The binder covered a stretch of exposed strands, flanked by a helix and several loops, on a DUF1496 domain-containing protein from Burkholderiaceae. This surface mixed nonpolar side chains with charged ones and open backbone. All structures and outcomes here were predicted by a model, and none was measured.

Target sequence: MTGRYASVPMLYIRIGVALSLLACQGVSNAVDCQKLSDLASRDGIFVPRDDAGRTVIGKGRLQFYSAPDYSCVMRGVFVIKGQTVNAYTEYRKFTSVVYLSDKREKPIVGWVRTNRLTPNGIGVAPAQK

The starting design, a 63-residue helical minibinder: MFSEEEAEEKAKDLLEMLEESKSIHEARRLLFVMEILQKENSDNEKVKAMAEEAEKVLKKFAQ

This is the structural model for those sequences.
Amino acid sequence: MTGRYASVPMLYIRIGVALSLLACQGVSNAVDCQKLSDLASRDGIFVPRDDAGRTVIGKGRLQFYSAPDYSCVMRGVFVIKGQTVNAYTEYRKFTSVVYLSDKREKPIVGWVRTNRLTPNGIGVAPAQK
Amino acid sequence: MFSEEEAEEKAKDLLEMLEESKSIHEARRLLFVMEILQKENSDNEKVKAMAEEAEKVLKKFAQ
């Protein structure tokens, strides 16, 4: 029995391994993303209405989250440098936004990292091509 | 700037999302953006009508 442990669901292998797995599970707490988003929207700092326009800056895709927590990923939902969003609330390191695409797509609501946004002095008007 | 047709499409989408929203905070975000869109398209009566409808929907939601 000299194989690597990872390839075998064999329970007989060791009690010590089972105990380690149980210990790891004891610290896991799932984030309730909807509840967090509601709390952050309530407790966050509102962005001034006359200066809610933001332009995406920095390198790479700007990931959307359903709440201001990295575990609340909206898979495959992102914007890129130069696109614009409308900011509503800042909470910790995230800003809640609405993205109005210049394409025939539904608006997207979510949270993005605040440090990837810069004020642009524009309302809801999108970055036109 | 959205064209007239694009602005109407976005207003319709925002209204639909607000009507389907399950969170008052999401609904408030959607209305906020709708009102800005309407302001930027103040001569578009269809956008204005949808913004007024969105406000009514939010008021019922917030009760």
């Amino acid at each position: 029995m000299t194989g690597r442990y990872a390839s075998v669901p064999m329970l007989y292998i060791r009690i010590g391994v089972a105990l380690s797995l149980l210990a790891c599970q004891g610290v896991s707490n799932a984030v309730d993303c909807q509840k967090l988003s509601d709390l952050a929207s309530r407790d966050g700092i509102f962005v001034p209405r006359d200066d809610a326009g933001r332009t995406v800056i920095g390198k790479g895709r700007l990931q959307f989250y359903s709440a201001p927590d990295y575990s609340c990923v909206m898979r495959g939902v992102f914007v890129i440098k130069g696109q614009t969003v409308n900011a509503y609330t800042e909470y910790r390191k995230f800003t809640s936004v609405v993205y109005l695409s210049d394409k025939r797509e539904k608006p997207i609501v979510g949270w993005v990292r605040t440090n990837r946004l810069t004020p642009n002095g524009i309302g809801v008007a999108p970055a036109q091509k | 700037m959205f064209s007239e047709e694009e602005a109407e499409e976005k207003a319709k989408d925002l209204l639909e999302m607000l009507e389907e929203s399950k969170s008052i905070h999401e609904a408030r975000r959607l209305l906020f953006v709708m009102e800005i869109l309407q302001k930027e398209n103040s001569d578009n009566e269809k956008v204005k009508a949808m913004a007024e409808e969105a406000e009514k929907v939010l008021k019922k939601f917030a009760q």

The first mutant changed the binder's Phe2 to Leu and Leu30 to Asp. Phe2 had rested on the target's Leu100, and Leu30 on its Val109. Predicted binding was much weaker. The binder shifted, Leu2 met the target's Asp102, and Asp30 found no lasting partner. A charge facing valine was plausibly costly, though either edit could have been responsible.

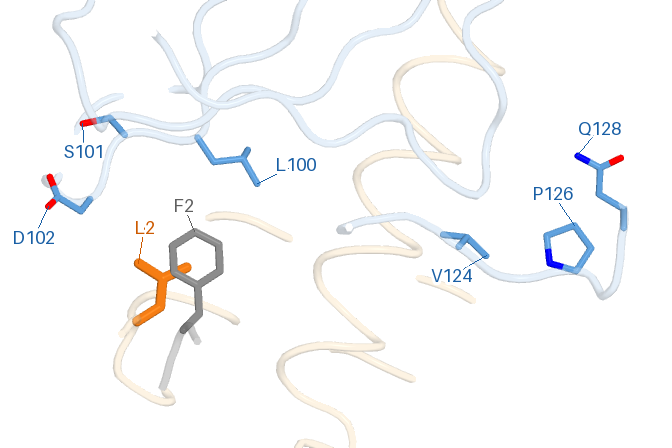
Phe2 to Leu near the target's Leu100 and Asp102, with the old side chain gray, the new one orange and target residues blue. In every panel, a dashed line is a polar contact in that particular model; the text counts only contacts that most of the models share.

Arg29 to His and Lys39 to Ser came together in the second helix. The arginine had lain across the target's Tyr88, Ser96, Val98 and Val109, while the lysine had no stable contact. The pair gave a predicted gain and became the current lead. His29 hydrogen-bonded to the side chain and backbone of the target's Asn86 and packed against Tyr88, Val97 and Val98; Ser39 only grazed Arg49. A compact polar ring seemed to suit these strands, although neither edit was tested alone.

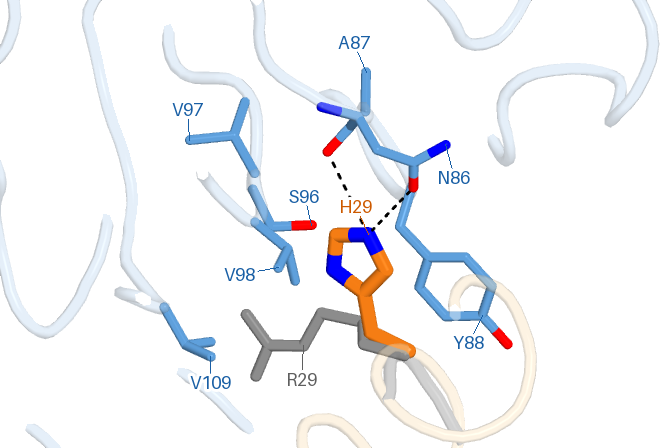
Arg29 to His among the target's Asn86, Tyr88 and Val98.

Val33 to Ile enlarged a side chain touching the target's Asn86, Val98, Leu100 and Val124. This was expected to hurt. Ile33 kept only Asn86 and Val98, and the binder's His29 lost its bond to the Asn86 side chain. The extra carbon may have crowded a snug site.

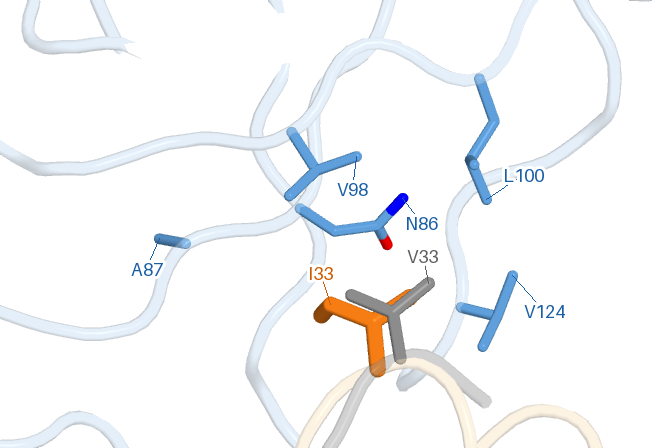
Val33 to Ile beside the target's Asn86, Val98 and Leu100.

Val33 to Ile was then combined with Arg28 to Glu, whose arginine had leaned on the target's Tyr88. The predicted loss was large. Glu28 still reached Tyr88, and Ile33 behaved as before. Since the isoleucine alone had cost less, the charge reversal probably added harm, for reasons the contacts left unclear.

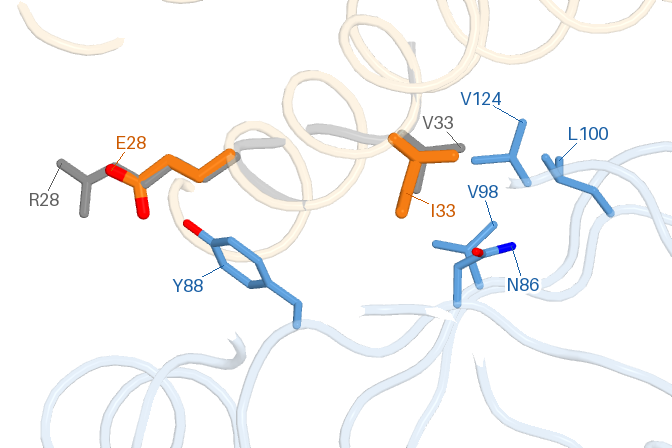
Val33 to Ile and Arg28 to Glu near the target's Tyr88 and Val98.

In the first helix, Leu14 to Phe accompanied Glu16 to Lys. Leu14 had touched the target's Leu100 and Pro107, and Glu16 had formed a salt bridge with its Lys106. By the model, this mutant was far less likely to bind. Phe14 kept both partners, but the bridge vanished and the binder moved. Like charges, added bulk or both could have been the cause.

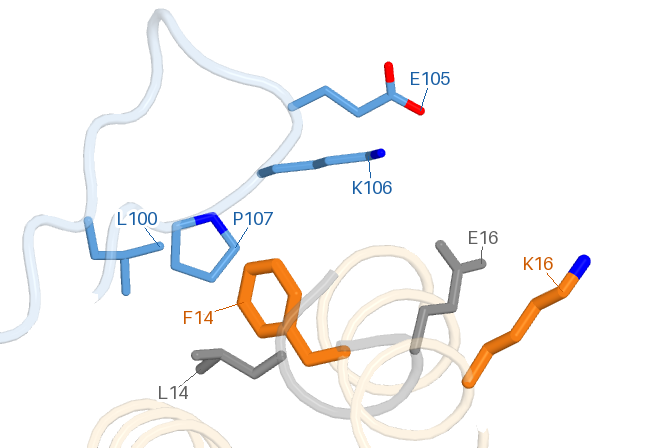
Leu14 to Phe and Glu16 to Lys by the target's Leu100, Lys106 and Pro107.

His25 to Pro altered a residue resting on the target's Ser41 near the start of the binder's second helix. Predicted binding was stronger, and this mutant became the current lead. Pro25 packed against both Asp38 and Ser41 of the target's helix. Proline is well tolerated in a helix's first turn, and its rigid ring may have steadied this end of the binder.

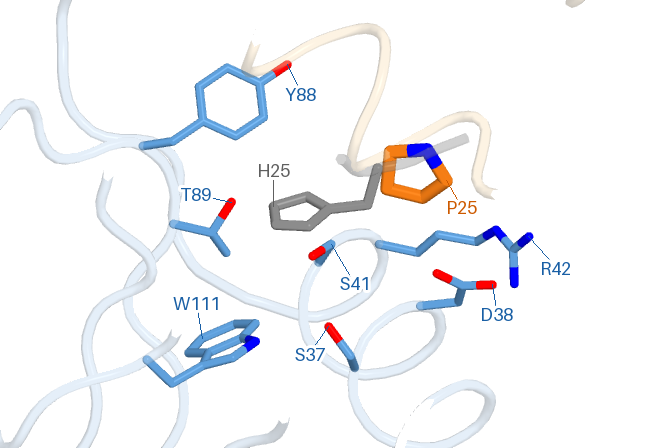
His25 to Pro facing the target's Asp38 and Ser41.

Lys10 to Thr replaced a side chain that had hydrogen-bonded to the target's backbone at Ser101, Lys103 and Glu105. The result was a predicted loss. Thr10 merely touched Leu100, presumably being too short to reach the loop carbonyls that lysine's amino group could gather.

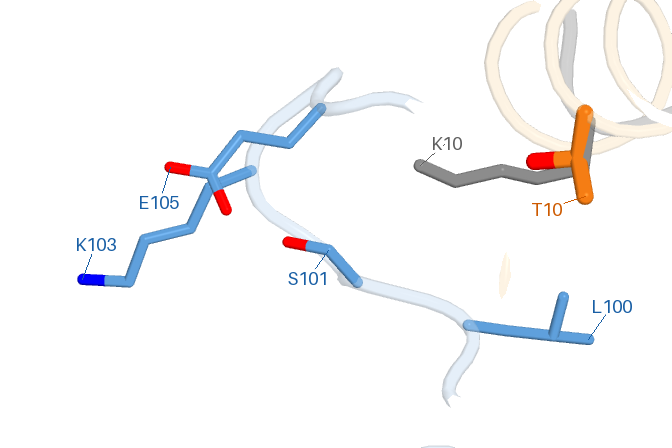
Lys10 to Thr beside the target's Ser101, Lys103 and Glu105.

Another mutant joined Asp13 to Lys with His29 to Val. Asp13 had sat on the target's Pro107, and His29 had spanned the strands from Asn86 to Val98. It was expected to be a much weaker binder. Lys13 lay against Lys106 and Pro107, while Val29 retained only Tyr88. Both the missing hydrogen bonds and the neighbouring positive charges were plausible causes.

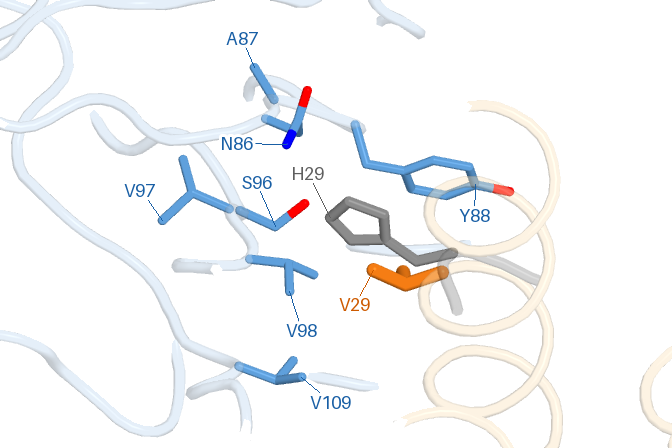
His29 to Val over the target's Asn86, Tyr88 and Val98.

Lys10 to Thr returned alongside Val33 to Gly, removing the lysine that held the target's loop and the valine that met its Asn86, Val98 and Leu100. Predicted binding was weaker. Both new residues only brushed the target, and the binder changed position. Glycine probably left a gap, but the threonine alone had also brought a loss, so glycine's share was uncertain.

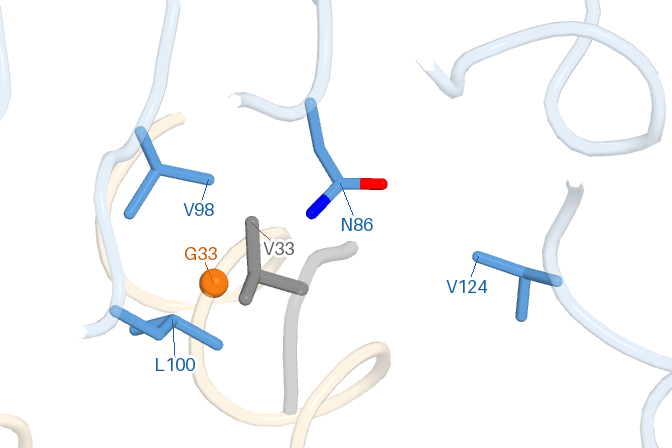
Val33 to Gly near the target's Asn86, Val98 and Leu100.

Phe2 to Met was paired with His29 to Ala. In the current lead, Phe2 lay on the target's Leu100, Ala125 and Pro126, and His29 was bonded to Asn86. A large predicted loss followed. Met2 held no stable contact and Ala29 touched only Tyr88, so two separate footholds had probably been weakened at once.

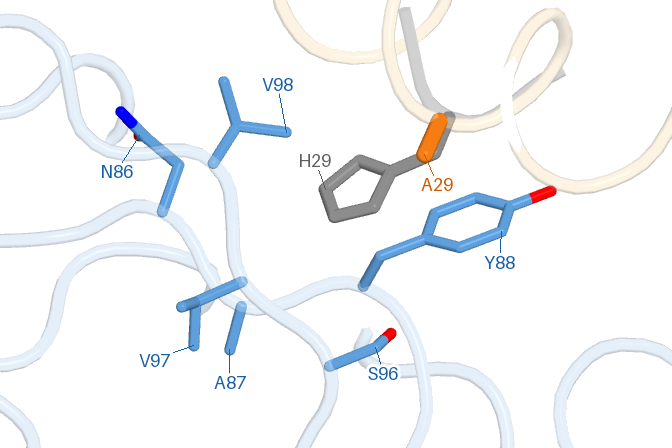
His29 to Ala opposite the target's Asn86 and Tyr88.

Leu30 to Val shortened a residue that by now scarcely reached the target's Val109. The edit was expected to hurt. Val30 had no persistent partner, and the binder's His29 lost both bonds to Asn86. Valine favors helices less than leucine does and may have unsettled its neighbour.

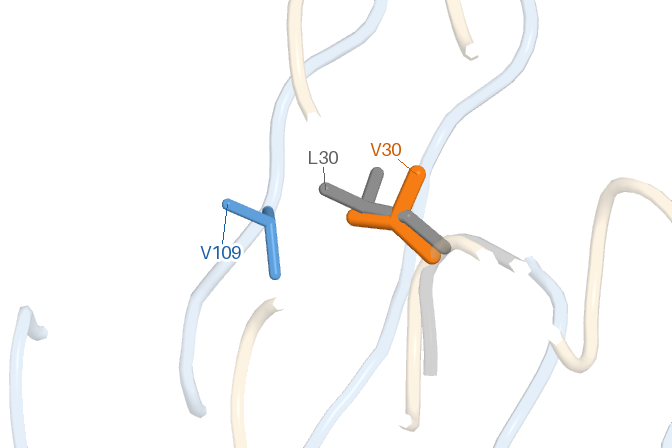
Leu30 to Val near the target's Val109.

Phe2 to Met was also tried alone, replacing the ring that covered the target's Leu100, Ala125 and Pro126. This mutant was less likely to bind, by the model. Met2 again failed to settle, suggesting that the patch preferred a broad, rigid ring. The loss was smaller than when His29 to Ala came with it, implying a separate cost for that edit.

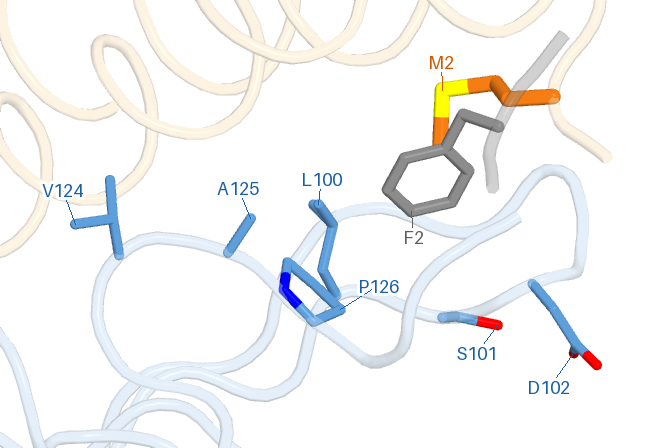
Phe2 to Met by the target's Leu100, Ala125 and Pro126.

Ile36 to Leu and Leu37 to Tyr changed two residues sharing the target's Val124, with Ile36 also touching Arg49 and Gly123. Predicted binding fell sharply. Leu36 kept only Val124, Tyr37 met Leu100 instead, and the binder's Phe2 lost Leu100 and Pro126. The tyrosine may have displaced Phe2, though the two edits were never separated.

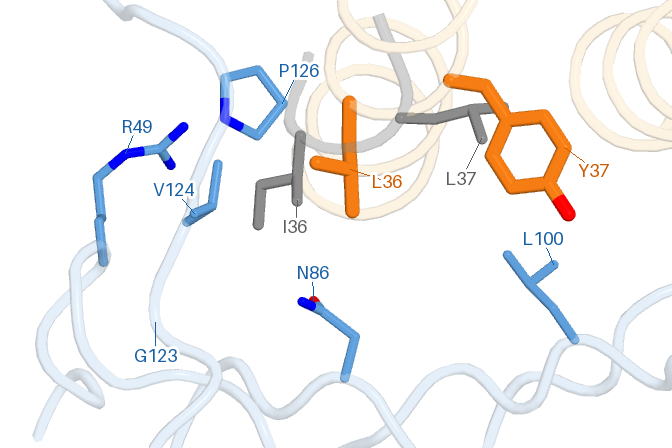
Ile36 to Leu and Leu37 to Tyr around the target's Arg49, Leu100 and Val124.

His29 to Ile came with Phe32 to Asp. Both old rings had contacted the target's Asn86 and Tyr88, and Phe32 had also reached Arg49 and Ala52. The pair was expected to hurt greatly. Ile29 packed against Tyr88 and Val98 without hydrogen bonds, and Asp32 kept only Tyr88, forming no salt bridge with Arg49. Losing so much central contact was the likely reason.

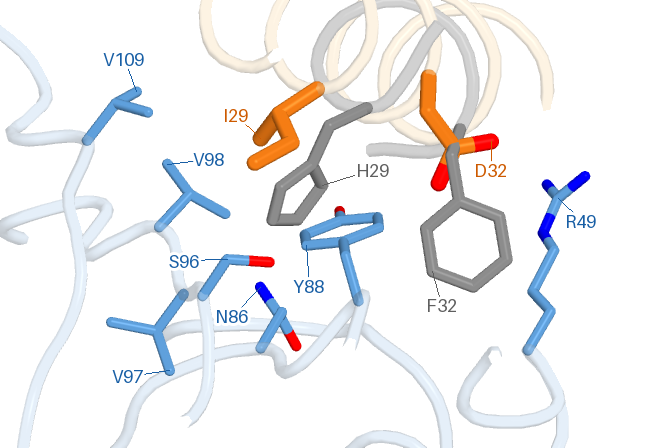
His29 to Ile and Phe32 to Asp near the target's Arg49, Asn86 and Tyr88.

Lys60 to Ala fell in the third helix, where the lysine had no regular contact with the target. Predicted binding was essentially unchanged, and the current lead stayed. Ala60 likewise had no partner. The binder's Glu5 lost its salt bridge to Arg104 and His29 lost one bond to Asn86, so single contacts could evidently lapse with little predicted effect.

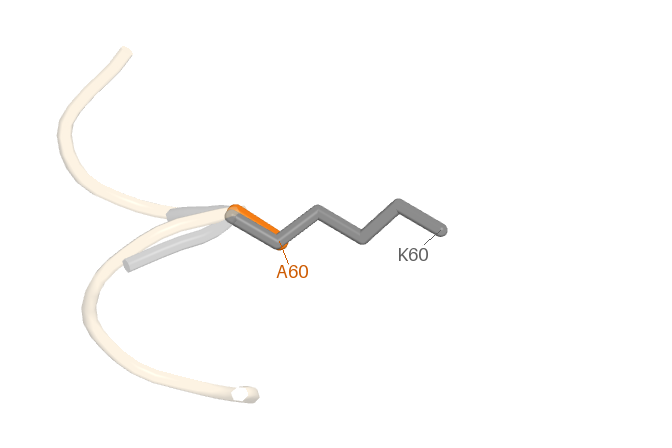
Lys60 to Ala, with no target residue close enough to be drawn.

Pro25 to Glu exchanged the ring resting on the target's Asp38 and Ser41. The mutant was expected to be a weaker binder. Glu25 kept both contacts and added Arg42, but it placed a negative charge beside Asp38 and gave up proline's rigidity. The second explanation also fitted histidine's poorer showing here.

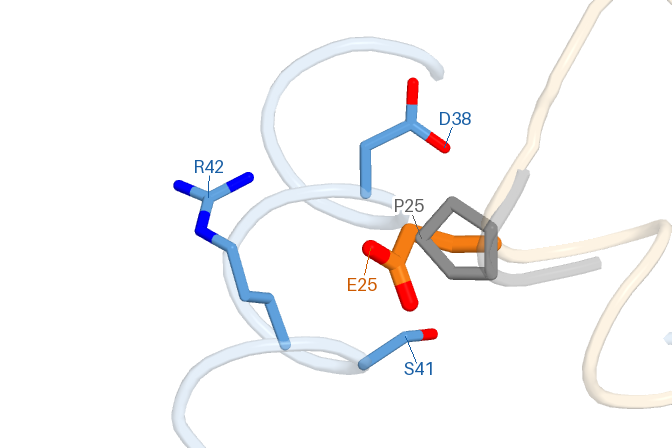
Pro25 to Glu against the target's Asp38, Ser41 and Arg42.

The best design overall carried His25 to Pro, Arg29 to His and Lys39 to Ser. Its predicted binding was far stronger than that of the starting design, and the model was confident of its interface.

Final sequence: MFSEEEAEEKAKDLLEMLEESKSIPEARHLLFVMEILQSENSDNEKVKAMAEEAEKVLKKFAQ

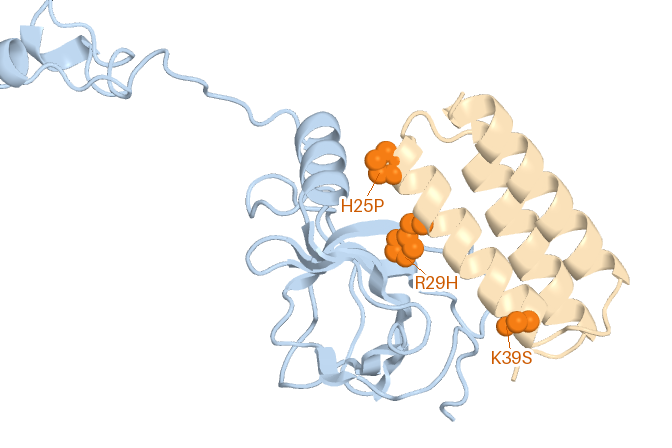
The final complex, with the target pale blue, the binder pale orange and the side chains that differ from the start as orange spheres.

The predictions favored an interface centred on the binder's second helix: proline at 25 against the target's Asp38 and Ser41, histidine at 29 bonding to Asn86, and a compact valine at 33 over Val98 and Leu100. Phe32, Ile36 and Leu37 extended the nonpolar contact, though they were changed only in pairs of edits. Elsewhere, the model preferred an aromatic ring at binder position 2 and a long lysine at 10 for the target's loop backbone, and the best design kept acidic side chains facing Arg104 and Lys106. The predictions argued against extra bulk at 33, valine at 30, glutamate at 25 or 28 and, less cleanly, aliphatic residues at 29 or positive charges next to the target's Lys106.